# Shaping a minibinder against an HxlR-type helix-turn-helix protein

The target is a bacterial protein containing an HxlR-type helix-turn-helix domain.

Target sequence: MRWEELDQQPCSLARTLAVIGDRWTLLVLRECFLGVRRFEMFEQRLGITRHILTDRLKKLVHHDVLYKSPYQEKPVREEYRLTEKGLDLHPVILSLVRWGDTYMADERGAPVVHIHKSCGEVMHPVTVCSECGEPIGARDVRVQTGDAWANQAGQDPLPNANPAD

Starting design: NRDYEDTVYDRLLDAMLAAEKGEDPEEALAALRAAVRQLGEDYGVPPEETEEMEQEAVAHLEEHIASLQ

A model of the two together, with the target as the first chain:
Amino acid sequence: MRWEELDQQPCSLARTLAVIGDRWTLLVLRECFLGVRRFEMFEQRLGITRHILTDRLKKLVHHDVLYKSPYQEKPVREEYRLTEKGLDLHPVILSLVRWGDTYMADERGAPVVHIHKSCGEVMHPVTVCSECGEPIGARDVRVQTGDAWANQAGQDPLPNANPAD
Amino acid sequence: NRDYEDTVYDRLLDAMLAAEKGEDPEEALAALRAAVRQLGEDYGVPPEETEEMEQEAVAHLEEHIASLQ
């Protein structure tokens, strides 16, 4: 199965990876959340080639994660801004950074500190249940088939409803 | 000239998106060539630099168009 065919799969993670499933796309998104908007700054900060950067920005615009917005008229120059859809990727990026800070940071500590605007404290992301608000880890969630699976005749059952056990 | 080059890549990205929406490849290529040349005049860029940027941008768009087949 080709990488570009992932968006046609029933798996939501596979469909997501068709959009953000490479290191350059994730790094470009991180720069967007740090306030970078202009082509030159992405190139300078990441050391990415113009060829690769153009392809990644085009993909993010195509999928409505970014949009182009003019900031100069003569000649017209545009910058890349996060859509509401793109903003919803922030918790994903923040969680990846947290994992990296936890397991891969050297003795100098985390390179970026996140401050919660309302309480003023240094923070990290916590995943909570949408129904009761309790923090959840891998051992707190079981899986079962949903409507998309049940509507596909002849599908095998899930291999393990409690995979982290 | 960094500003010129960045602006060319913005136009290339626009052309790539237009090709994905079904614009005639020959029209997309012609529009990109015209845009790169006009930007060269607007920024006062030497003809050699404009020609190099045009060849690079067109090659990139041609590669993208081929990937859509």

All structures here, and all judgments of whether binding rises, falls or holds, come from computation rather than measurement.

The starting design is a 69-residue helical minibinder that lays its first helix across the target. Binder Tyr9, Leu12, Leu13, Met16 and Leu17 cover a surface running from target Phe39 past Thr54 and Lys58 to His62, while acidic side chains pair with target arginines and lysines. Helix 2 touches target Pro75, and helix 3 reaches target His51. Each variant is compared with the working design, the best so far.

## Variant 1

Asp14His + Tyr43Met gives a large predicted loss. No reliable pose emerges. Binder Asp14 had formed a salt bridge with target Lys68, and binder Tyr43 had rested on target Pro75; losing either could matter.

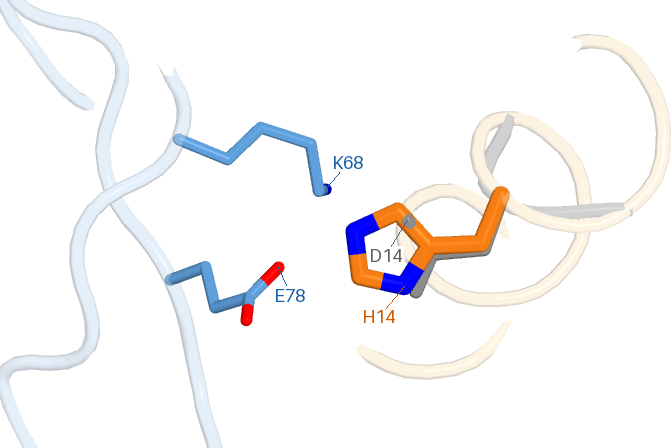
Asp14His, overlaid on the earlier pose near target Lys68 and Glu78, with the old side chain gray, the new one orange and target residues blue. Dashes in these pictures mark polar contacts in a single prediction; the text goes by what most predictions agree on, which may be fewer bonds.

## Variant 2

With Glu5Lys + Leu13Ala, computed binding goes down. Lysine cannot keep the salt bridge to target Arg50. Alanine only grazes the surface where leucine packed against target Leu57, Lys58, Lys68 and Tyr80, probably leaving it underfilled.

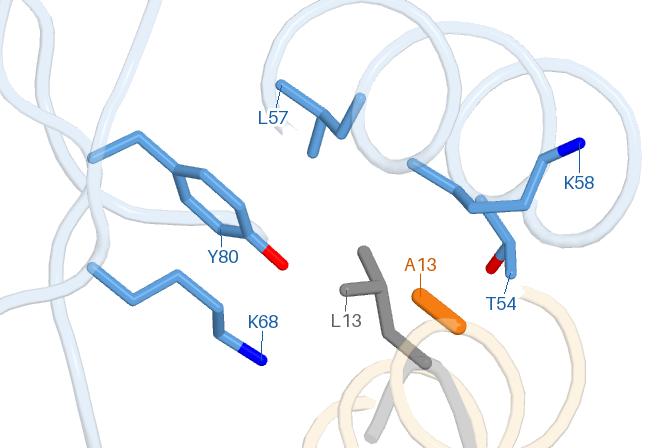
Leu13Ala among target Thr54, Leu57, Lys58, Lys68 and Tyr80.

## Variant 3

Thr7Glu + His60Leu ranks far worse. Binder Glu7 gains a salt bridge to target Arg77, but binder Asp3 loses its own, so one pairing merely replaces another. Leucine gives up histidine's hydrogen bond to target Asp55 and most of its packing on target His51 and Thr54.

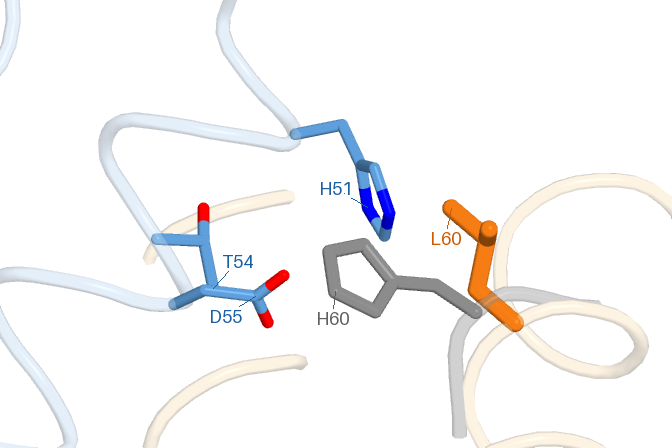
His60Leu beside target His51, Thr54 and Asp55.

## Variant 4

Asp6Glu + His60Tyr leaves computed binding about level. The longer glutamate reaches target Arg77 while staying near the like-charged target Glu40. Tyrosine trades the hydrogen bond to target Asp55 for one to the backbone of target His51. The starting design remains the working design.

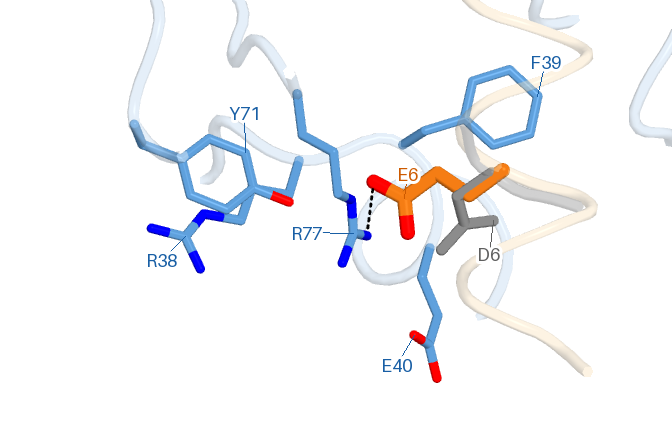
Asp6Glu near target Phe39, Glu40 and Arg77.

## Variant 5

Arg2Leu + Tyr43His is predicted to bind far worse. Removing the binder's positive charge near target Arg50 should ease repulsion, yet no dependable pose results. A smaller, more polar ring may suit target Pro75 poorly, although the two substitutions cannot be separated.

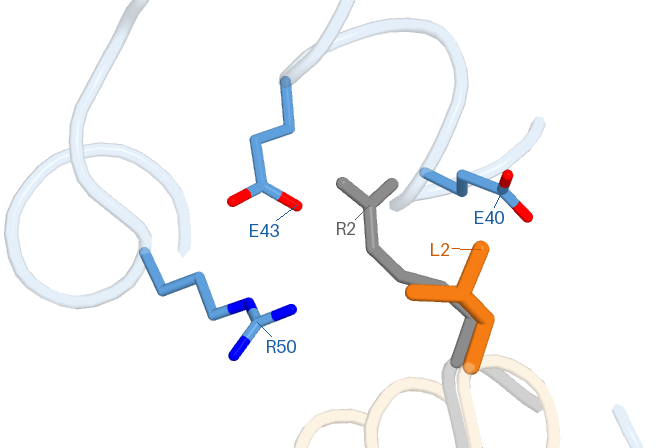
Arg2Leu near target Glu40, Glu43 and Arg50.

## Variant 6

The modelled interface deteriorates sharply with Tyr9Phe + Leu12Gln. The binder has no convincing placement. Phenylalanine lacks the hydroxyl of the tyrosine that lay against target Phe39 and Arg50, and glutamine puts a polar group where leucine met target Thr54. Either might be responsible.

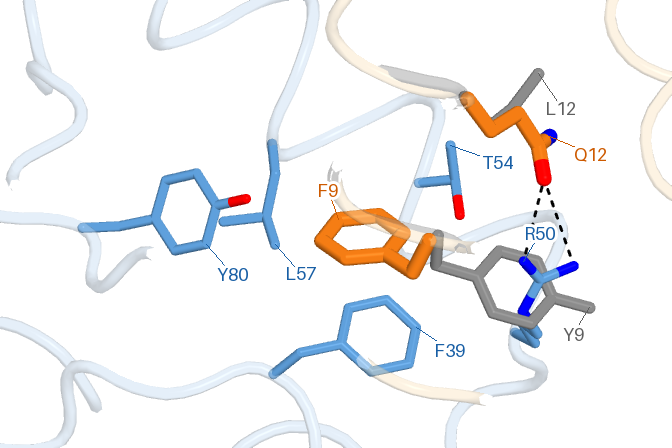
Tyr9Phe + Leu12Gln with target Phe39, Arg50 and Thr54.

## Variant 7

Asp14Asn + His60Gln ranks about the same and is not carried forward. Asparagine loses the salt bridge to target Lys68 but also escapes repulsion from target Glu78, effects that may cancel. Glutamine still packs against target His51 and Thr54 and hydrogen-bonds to the former's backbone.

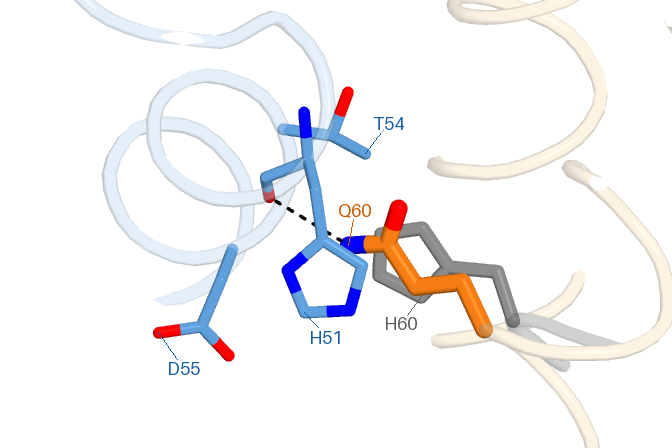
His60Gln beside target His51, Thr54 and Asp55.

## Variant 8

Arg11Met + His60Tyr brings a predicted loss. Methionine finds no lasting contact, whereas arginine donated a hydrogen bond to the backbone of target Val76. Binder Tyr60 sits as in variant 4, where it was tolerated, so suspicion falls on the missing arginine.

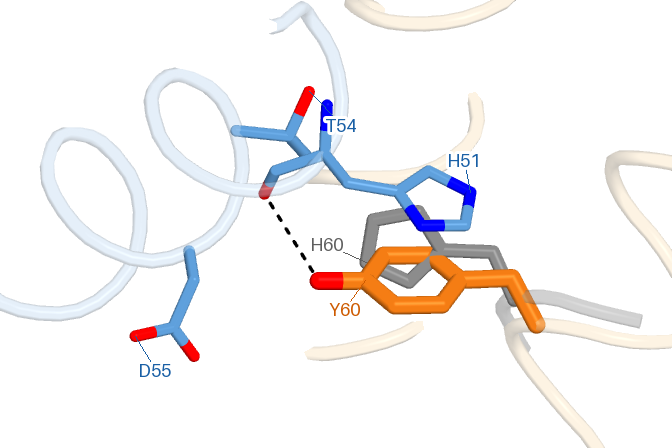
His60Tyr beside target His51, Thr54 and Asp55.

## Variant 9

Computed binding falls steeply with Leu12Ala + Leu17Pro. No trustworthy pose remains. The leucines had covered target Thr54, Lys58, Val61 and His62. Proline also lacks the backbone NH needed within a helix, so it may distort the binder's main contact surface.

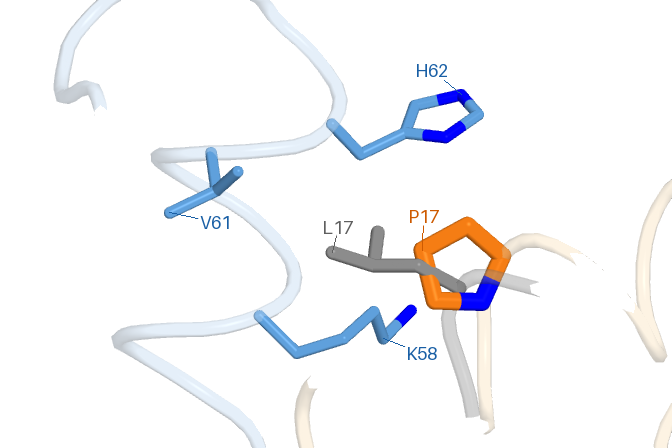
Leu17Pro, overlaid on the earlier pose, near target Lys58, Val61 and His62.

## Variant 10

Asp3Glu + Tyr43Phe gives a large predicted gain. Phenylalanine keeps the contact with target Pro75, whose nonpolar ring may prefer a partner without a hydroxyl. Glutamate sheds aspartate's repulsion from target Glu40 but only brushes target Arg77, which now pairs with binder Asp10. Binder Thr7 also settles against target Pro75 and Arg77. Neither substitution can be credited alone, and both enter the working design.

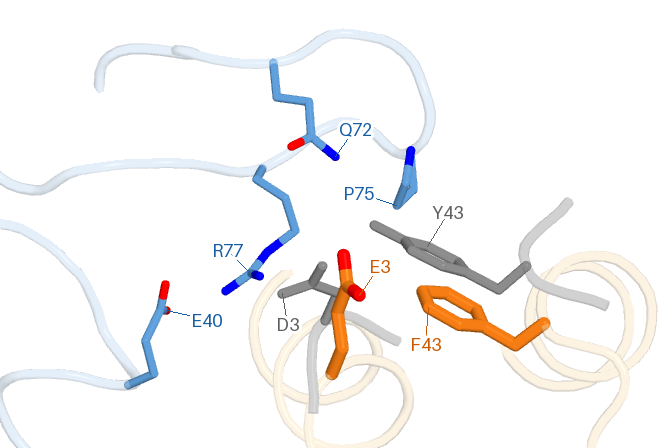
Asp3Glu + Tyr43Phe with target Glu40, Gln72, Pro75 and Arg77.

## Variant 11

Asp6Ala + Tyr9Gly ranks far worse. Both original side chains met target Phe39 and Arg50, with aspartate forming a salt bridge to the arginine. Alanine has no steady partner, and glycine, which tends to destabilize helices, only skims target Ile52.

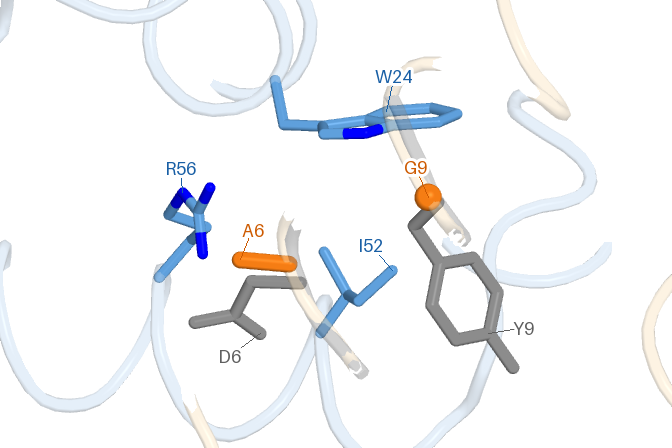
Asp6Ala + Tyr9Gly, with the old binder overlaid on the new pose, and target Trp24, Ile52 and Arg56.

## Variant 12

Predicted binding is essentially unchanged by Asp6Ser + Glu20Asp. Serine exchanges the salt bridge to target Arg50 for hydrogen bonds to target Glu40 and Arg77, and carries no charge to repel nearby acids. Binder Asp20 preserves glutamate's links to target Lys58 and His62. Neither substitution is retained.

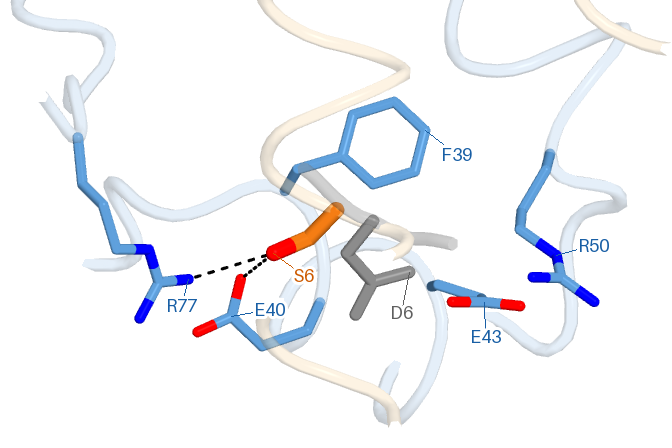
Asp6Ser among target Phe39, Glu40, Arg50 and Arg77.

## Variant 13

Asp6Glu + Phe43Tyr is predicted to bind worse. Binder Glu6 switches the salt bridge from target Arg50 to Arg77. Tyrosine still touches target Pro75, though binder Thr7 no longer does. Since glutamate was tolerated in variant 4, the restored hydroxyl is the likelier cost.

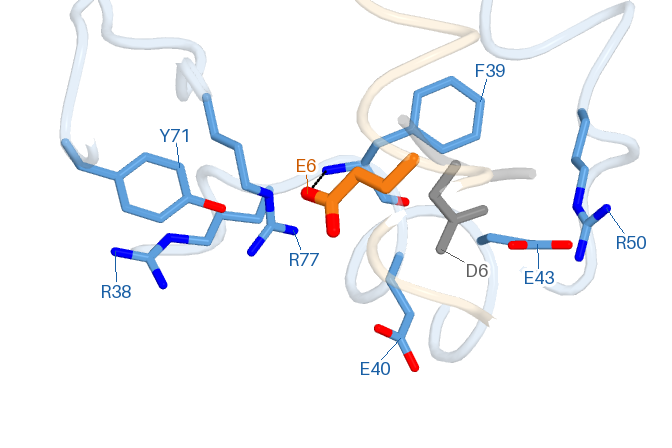
Asp6Glu among target Phe39, Glu40, Arg50 and Arg77.

## Variant 14

A large predicted loss follows Glu20Ser + Glu63Asp. Short, uncharged serine loses both the salt bridge to target Lys58 and the hydrogen bond to target His62. Binder position 63 gives up only a marginal contact with target His51, so position 20 probably matters more.

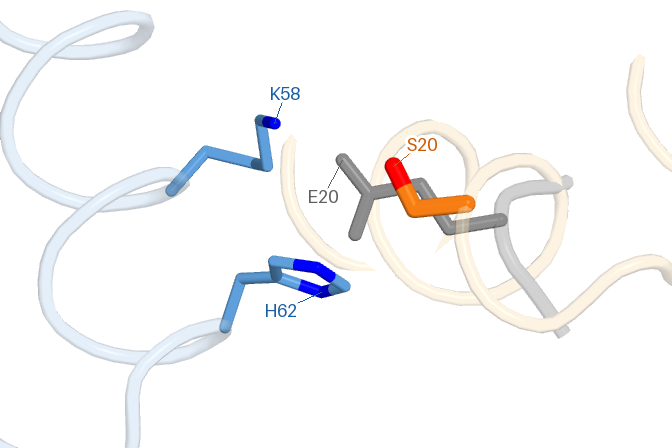
Glu20Ser facing target Lys58 and His62.

## Variant 15

With Glu3Gln + Tyr9Asp, the modelled interface deteriorates greatly. Glutamine lies against target Arg77, and aspartate gains a salt bridge to target Arg50. That pairing may be a poor substitute for tyrosine's broad ring, which spanned target Phe39, Arg50 and Thr54.

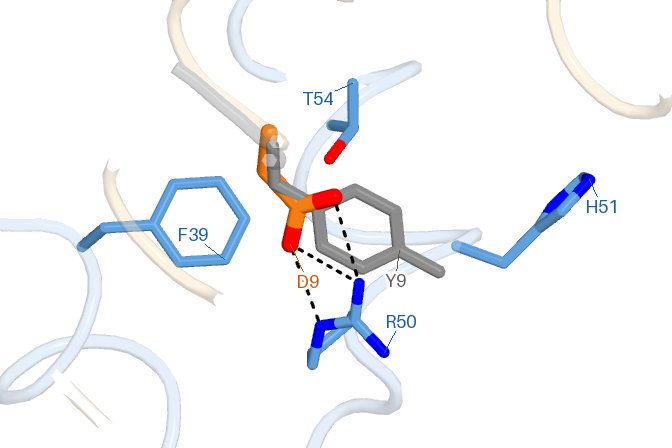
Tyr9Asp among target Phe39, Arg50, His51 and Thr54.

## Variant 16

Asp14Gln + Met16Glu sends computed binding far down. The pose becomes uncertain. Glutamine removes the charge that paired with target Lys68, though a neutral residue was tolerated there in variant 7. Glutamate replaces methionine's nonpolar contact with target Lys58 and may bring an acid too near target Asp55.

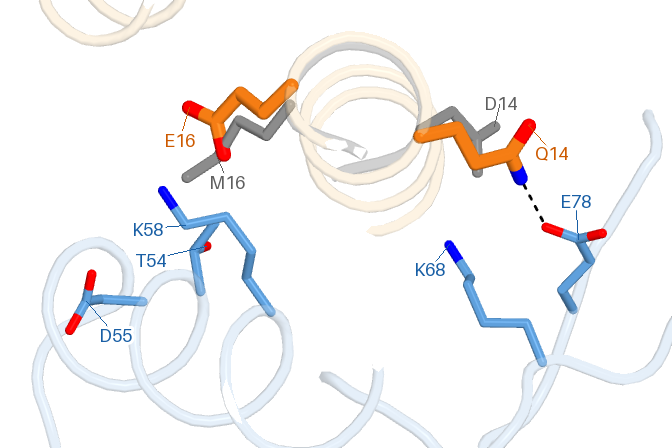
Asp14Gln + Met16Glu with target Thr54, Asp55, Lys58, Lys68 and Glu78.

## Variant 17

Glu5Arg + Phe43Tyr ranks far worse. Arginine turns the salt bridge with target Arg50 into a meeting of positive charges. Tyrosine stays on target Pro75 while binder Thr7 loses that contact, as in variant 13. Both substitutions plausibly contribute.

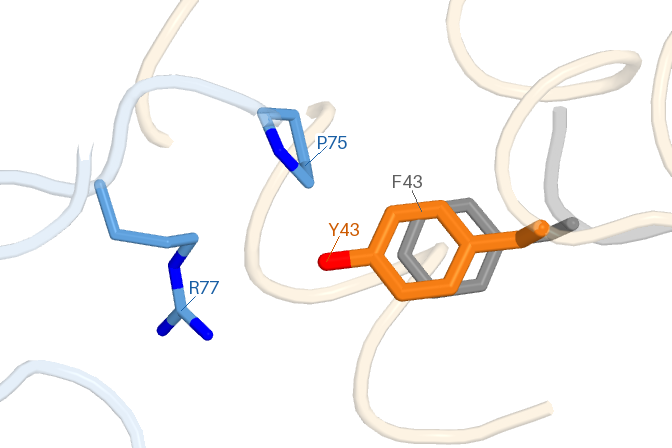
Phe43Tyr beside target Pro75 and Arg77.

## Variant 18

The modelled interface improves with Asp6Glu + Leu13Ile. Glutamate leaves target Arg50 to bridge target Arg38 and Arg77, and it hydrogen-bonds to the backbone of target Glu40. Binder Glu3 also pairs with target Arg77. Isoleucine keeps leucine's partners, target Thr54, Leu57, Lys58 and Tyr80. Asp6Glu brought no gain in two earlier combinations, so the benefit may depend on isoleucine's fit or on the pair. This becomes the working design.

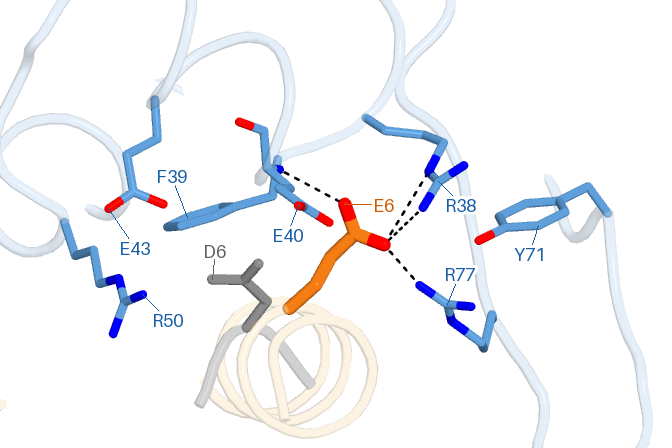
Asp6Glu among target Arg38, Phe39, Glu40, Arg50 and Arg77.

## Variant 19

Glu5Arg + Glu6Lys produces a large predicted loss. No credible pose is found. Two acids that paired with target Arg50, Arg38 and Arg77 become positive, probably replacing attraction with repulsion.

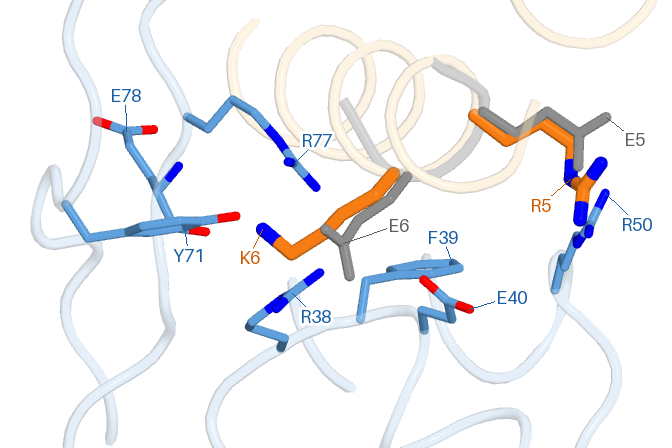
Glu5Arg + Glu6Lys, overlaid on the earlier pose, near target Arg38, Arg50 and Arg77.

## What the target wants from a binder

The best design is variant 18, which carries Asp3Glu + Asp6Glu + Leu13Ile + Tyr43Phe. It is predicted to bind far better than the start, with a confidently modelled interface.

Final design: NREYEETVYDRLIDAMLAAEKGEDPEEALAALRAAVRQLGEDFGVPPEETEEMEQEAVAHLEEHIASLQ

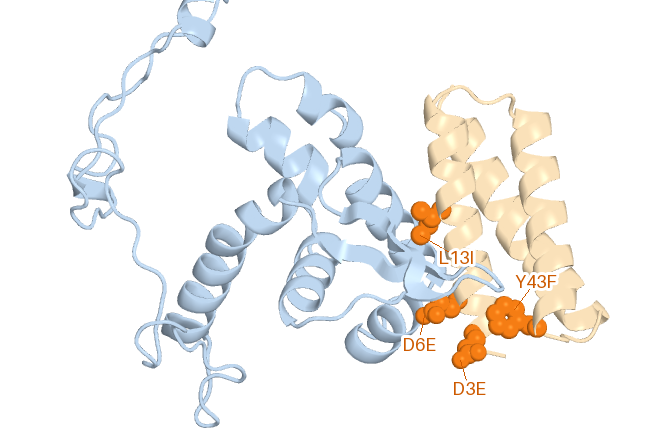
The final complex, with the target pale blue, the binder pale orange and side chains that differ from the start as orange spheres.

Substitutions came in pairs, so preferences at single positions are inferences. The predictions favor an intact first helix with substantial packing side chains: tyrosine at binder position 9, isoleucine or leucine at 13, and nonpolar residues at 12, 16 and 17.

Around that core, they favor acids at binder positions 3, 5 and 6 facing the target's arginines, although serine is tolerated at 6. Position 20 suits either acid for target Lys58 and His62, and position 11 suits an arginine that reaches the backbone of target Val76. On the other helices, phenylalanine is preferred at 43 against target Pro75, while 60 accepts histidine, glutamine or tyrosine, all able to hydrogen-bond.

The predictions argue against positive charges at 5 and 6, small or charged replacements in the packing core, and glycine or proline within the first helix.